# Fitting a nanobody to a sugar phosphate isomerase/epimerase

The target is a sugar phosphate isomerase/epimerase from Desulfovibrio.

Target sequence: MAAPSFVIPGTVRENCALLRKSFPEVGLLLFETQACLDYGPGDLPGPGEFPELRFHAHLPLDLPWDAGLERIAAILAALLAKVAHLKPWGWVLHPPPPQMDLAKLAQVFARLGVDPADVLLENTREQDLAGIWEQAARAGFSVCLDLGHLLAYDQKDALALPGLWPRTRLLHLNAPGPGGRHESLARLDDQDRATLAAMLARFTPGGVVLLEVFDPARLEESLNVLAQSAGRILEHP

Starting nanobody, numbered sequentially along the chain: QLQLVESGGGLVQAGGSMRLSCAASRNIADFMVGWHRQAPGKQRELVAKIYGDITSYADSVKGRFTISRDNTKNTVYLQMNSLKVEDTAVYYCAALDEVEAKTYWGQGTQVTVSS

The predicted pose of the binder on its target:
């Protein structure tokens, strides 16, 4: 079970100091490239500061794909170095534009010391995974499935893609809200809660669930809904 | 880009009151906004936050400090009453945008409470 690195108006370090009381893992939200490259001492947890926390990371939403893969590789190298002491096990990536060669992108990650299986492509408004799945699987990428996007953009057909579930290592759980806000799982209706339960039943044991909501109250509500939907998985949040 | 500018700090006698302002360069109605403080040699701590109409406070300031906002002025306030010497710190405004997953910071304003 993981929480996002921003749930109070503070640094990532300050958020981790709060979240470590209730969560074994934090998803580092590296959404804006330059802001993350500018992190200095105290913005992130120090080496060994929170030894019980495990991390994964969400790569930036503003990567300049039109500048070419060598520019992307340079940015990725700098971001990986910035968070290396936190030892992220996985890297969530919004898929690049459809013309990007995913095999070449996988080679970029491999050159940076990142196994493509530790890069998790996420379904988004722009890319539901279905159109790129064969190429992505052949390139060795893994998957992050976002429930809020599945519901908001009518992408449930992606759940039936052949070979998807063995490669799905992370779930982003949230309810879709106005303007693309991430709402508490308490906002899910009965049909959408059934979708959540079906996803949890198919999700590989040992996979990580991120409650992708951005305040402590929505985190607590979502934990309660998740415990009801999982039944035997979460007895106490 | 968002810029935050704190104002209203200064010297105040113990038992006195002071109001800090955090002016934003654009609309922050959908942001979670907080006030942190950092005393010399101490870690920075969140003392108050506001999200929509929901407020919360650190135990050390409950009943003495009030956070509020005026969205027409893009401004968040911290009213500090019954000030104590231990409230002496640099006070920082912070605003979190969940869409960007980024916290913006002001440069801080010094509050000094004399005995």

All structures and binding outcomes here are computed predictions, not measurements.

## 1. Leu96 and Lys102

In the binder's CDR3, Leu96 rests on target Phe6 and Pro9, while Lys102 pairs with target Glu32 and touches Ala35. Would phenylalanine in place of Leu96, with aspartate in place of Lys102, bind better or worse?

Result: Far worse than the start, by prediction. No reliable pose emerges. Crowding by the ring or repulsion between aspartate and target Glu32 could be responsible.

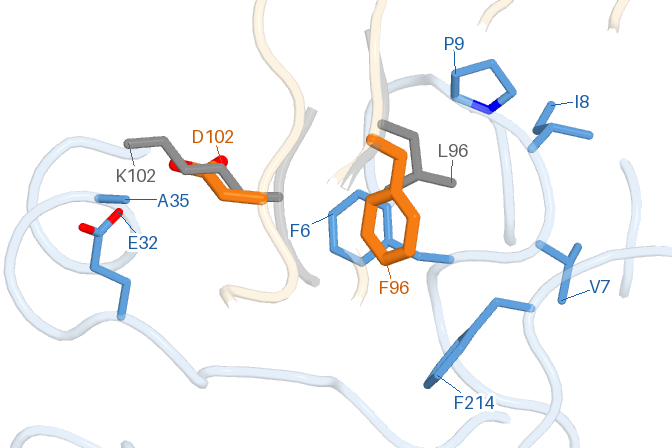
Phenylalanine at 96 and aspartate at 102 near target Phe6, Pro9 and Glu32, with old side chains gray, new ones orange and target residues blue. These views use one predicted model apiece and draw its polar contacts as dashes; the text follows the consensus of the predictions, so the two can differ.

## 2. Gly34

Gly34, in CDR1, only grazes target Pro9. Does isoleucine in place of Gly34 compromise recognition?

Result: Yes, predicted recognition suffers severely. Again the binder cannot be placed with confidence. Glycine has no side chain, and there is probably no room for a branched one.

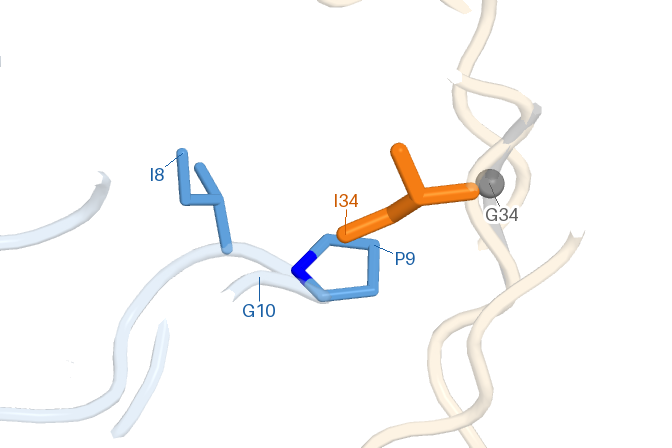
Isoleucine at 34, overlaid on the earlier pose, with target Ile8, Pro9 and Gly10.

## 3. Glu100

Glu100, in CDR3, lies against another acid, target Glu32. Does valine in place of Glu100 make the binder stick better?

Result: Yes, predicted binding improves, and this variant becomes the incumbent, the best design so far. Valine still touches target Glu32, presumably without the repulsion.

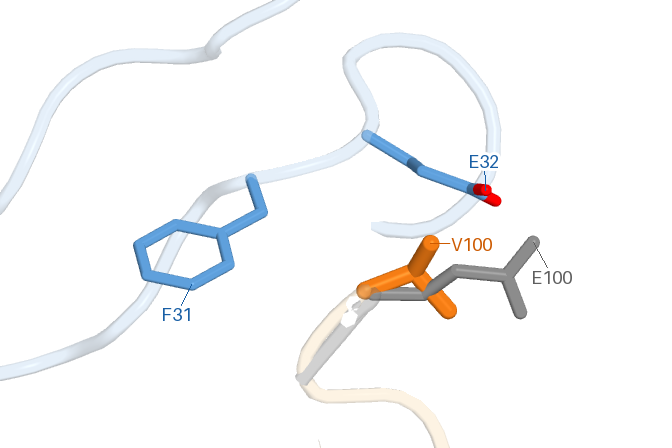
Valine at 100 with target Phe31 and Glu32.

## 4. Val100 and Lys102

Val100 touches target Glu32, with which Lys102 forms a salt bridge. Would threonine in place of Val100, with arginine in place of Lys102, bind better or worse than the incumbent?

Result: Neither; the prediction is about the same, and the incumbent stays. Both positions retain their contacts, and binder Tyr51 gains a hydrogen bond to target Arg181. Preserving shape at 100 and charge at 102 likely explains the tie.

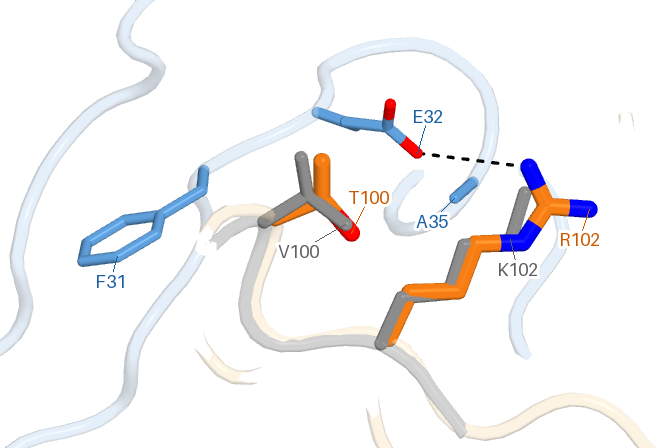
Threonine at 100 and arginine at 102 with target Phe31, Glu32 and Ala35.

## 5. Ala95 and Leu96

In CDR3, Ala95 brushes target Pro9, and Leu96 lies along target Phe6 through Pro9. Does tryptophan in place of Ala95, with valine in place of Leu96, compromise recognition?

Result: Yes, modelled recognition falls sharply. Tryptophan finds no lasting contact, valine misses target Val7 and Ile8, and binder Tyr51 and Glu98 lose their bonds to target Arg218. New contacts elsewhere suggest a shifted fit, which either mutation could cause.

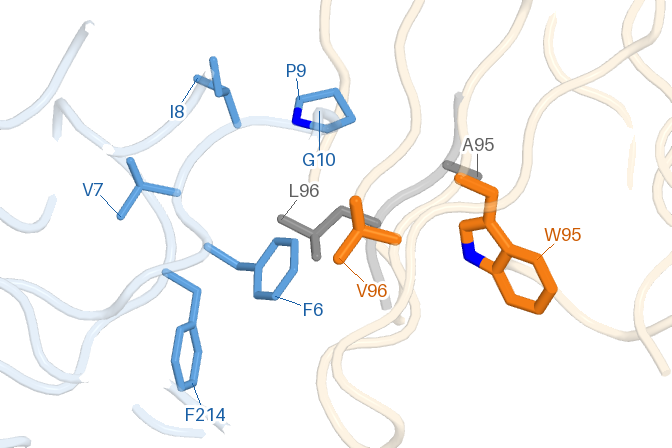
Tryptophan at 95 and valine at 96 with target Phe6 through Gly10.

## 6. Val99 and Lys102

Val99, in CDR3, skims target Phe31, while Lys102 meets target Glu32 and Ala35. Does lysine in place of Val99, with arginine in place of Lys102, make the binder stick better?

Result: Yes, computed binding improves, and both mutations carry forward. Lys99 lightly touches target Phe31, Leu61 and Gly179, Arg102 keeps the salt bridge, and binder Tyr51 gains a hydrogen bond to target Arg181. Extra positive charge on a loop facing target Glu32 may help, but neither mutation is tested alone.

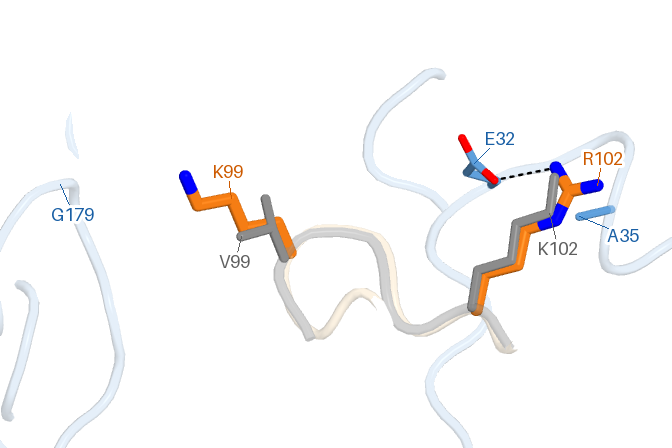
Lysine at 99 and arginine at 102 with target Glu32, Ala35 and Gly179.

## 7. Glu98

Glu98, in CDR3, leans on target Phe214 and forms a salt bridge with target Arg218. Would tyrosine in place of Glu98 bind better or worse?

Result: Worse than the incumbent, by prediction. Tyrosine still meets target Phe214 but cannot form the bridge, and binder Tyr51 loses its hydrogen bonds to target Arg181 and Arg218. The large ring may unsettle this polar patch.

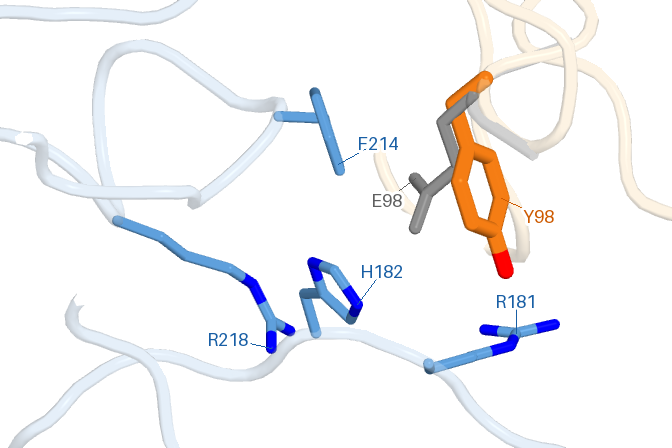
Tyrosine at 98 with target Arg181, Phe214 and Arg218.

## 8. Thr103

Thr103, in CDR3, sits against target Pro9 and Gly10, hydrogen bonding to the latter's backbone. Does glutamate in place of Thr103 compromise recognition?

Result: Yes, predicted recognition is far poorer. Glutamate gives up those contacts, touches target Phe6 and approaches target Asp43. The lost bond and the like charges probably both hurt.

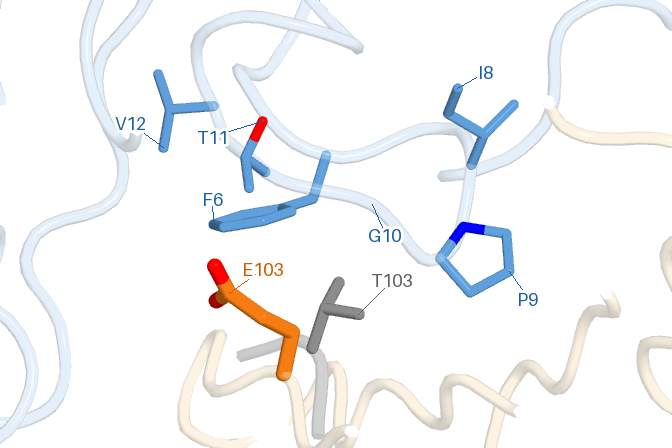
Glutamate at 103 with target Phe6, Pro9 and Gly10.

## 9. Tyr51 and Thr103

Tyr51, in CDR2, hydrogen bonds to target Arg181 and Arg218 and touches target Asp215, while Thr103 bonds to target Gly10. Does tryptophan in place of Tyr51, with isoleucine in place of Thr103, strengthen binding?

Result: No, modelled binding worsens. Tryptophan trades tyrosine's partners for target Phe214, and isoleucine stays against target Pro9 and Gly10 without the backbone bond. Losing either hydroxyl could account for the decline.

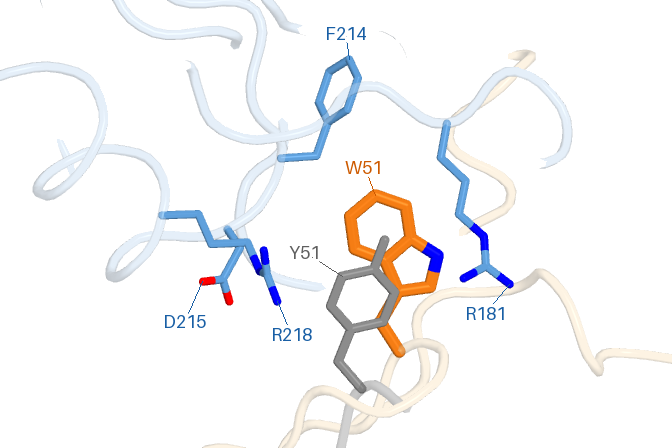
Tryptophan at 51 with target Arg181, Phe214, Asp215 and Arg218.

## 10. Ala101

Ala101, in CDR3, nestles among target Phe6, Leu29 and Phe31. Would valine in place of Ala101 bind better or worse?

Result: Far worse than the incumbent, as computed. Valine keeps those neighbors and also reaches target Phe214, so the contacts alone do not explain the drop. The hydrophobic pocket may be too tight for it.

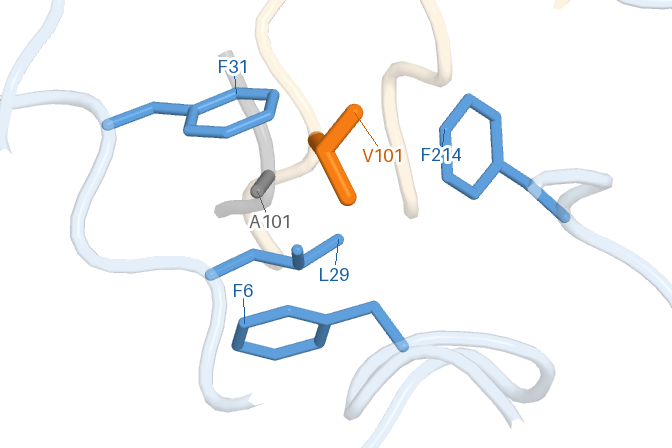
Valine at 101 with target Phe6, Leu29, Phe31 and Phe214.

## 11. Met32

Met32, in CDR1, contacts target Ile8, Pro9 and Asp215. Does leucine in place of Met32 compromise recognition?

Result: No, predicted recognition is essentially unaffected, and the incumbent stays. Leucine keeps target Ile8 and Pro9 but loses Asp215, suggesting that this last contact adds little.

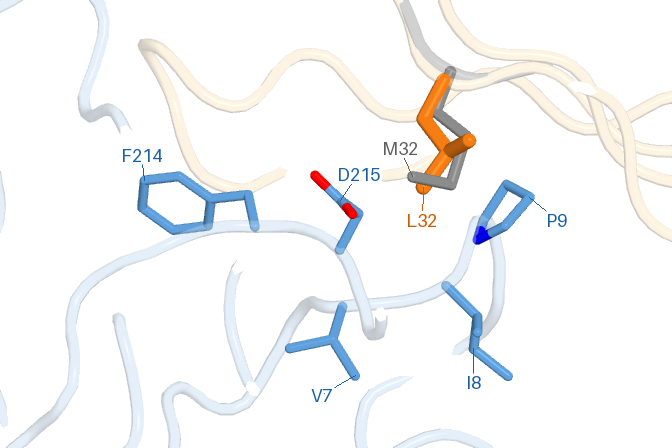
Leucine at 32 with target Ile8, Pro9 and Asp215.

## 12. Asp30

Asp30, in CDR1, has no consistent partner on the target. Does leucine in place of Asp30 make the binder stick better?

Result: No, expected binding stays roughly where it was, and aspartate is retained. Leucine finds no partner either, which probably explains the indifference.

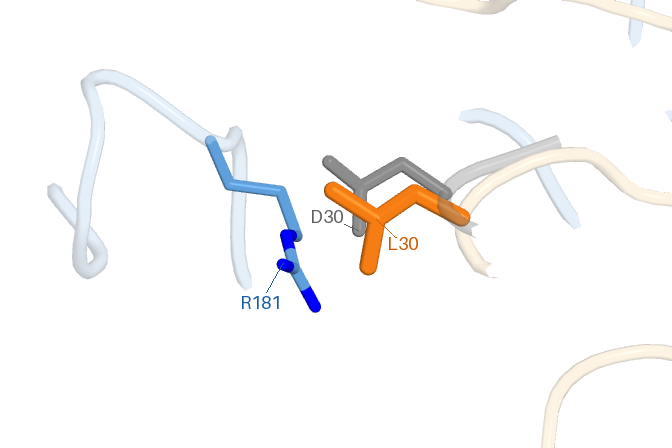
Leucine at 30 with target Arg181.

## 13. Met32

The incumbent's Met32 still lies against target Ile8, Pro9 and Asp215. Would serine in place of Met32 bind better or worse?

Result: Better, by prediction, and serine carries forward. It only grazes target Pro9, but binder Lys49 gains a salt bridge with target Asp215, while binder Glu98 loses its bridge to target Arg218. A small polar residue may give Lys49 room that methionine and leucine deny it. That bridge also appears in trials 8 and 9, however, so it guarantees no gain.

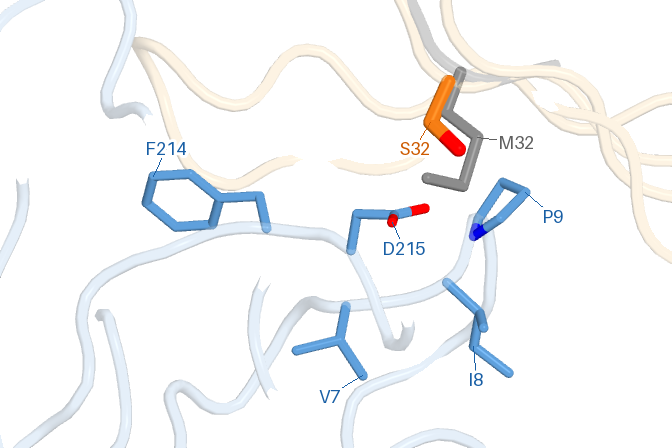
Serine at 32 with target Ile8, Pro9 and Asp215.

## 14. Gly52

Gly52, in CDR2, makes no sustained contact with the target. Does glutamate in place of Gly52 compromise recognition?

Result: No, modelled recognition is about the same, and the incumbent stays. Glutamate forms salt bridges with target Arg181 and Arg218 but lies near target Glu183. Repulsion and the cost of shedding water may cancel the attraction.

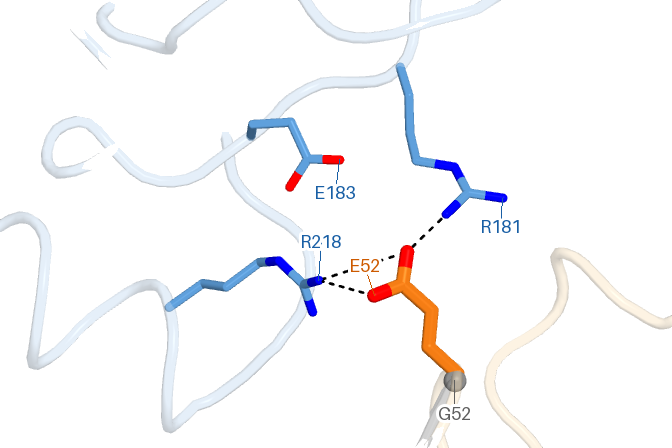
Glutamate at 52 with target Arg181, Glu183 and Arg218.

## The final design

The best design comes from trial 13 and carries Ser32, Lys99, Val100 and Arg102. It is predicted to bind far better than the start, with a confidently modelled interface.

Final sequence: QLQLVESGGGLVQAGGSMRLSCAASRNIADFSVGWHRQAPGKQRELVAKIYGDITSYADSVKGRFTISRDNTKNTVYLQMNSLKVEDTAVYYCAALDEKVARTYWGQGTQVTVSS

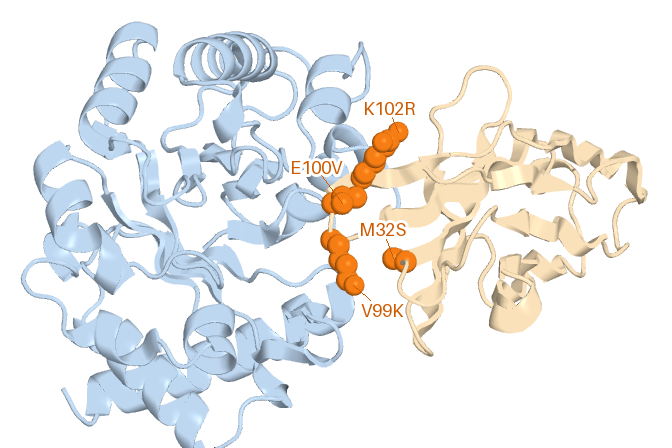
The whole final complex, target pale blue and binder pale orange, with side chains that differ from the start as orange spheres.

## What this target wants

The predictions favor a close fit around the target loop from Phe6 to Gly10. Binder Leu46, Lys49, Ala94, Leu96 and Trp105 pack against it, while His36 and Thr103 hydrogen bond to its backbone. Small residues are preferred at binder positions 32, 34 and 101: serine, glycine and alanine.

Around this core, the models favor complementary charge, with binder Arg44, Lys49 and Arg102 pairing with target Glu14, Asp215 and Glu32, respectively. They also favor a neutral residue at binder position 100, and retaining Tyr51 and Glu98 beside target Phe214 and Arg218.

The predictions argue against acids at binder positions 100 and 103, branched side chains at 34 and 101, and tyrosine at 98. Extra contacts alone do not promise better predicted binding.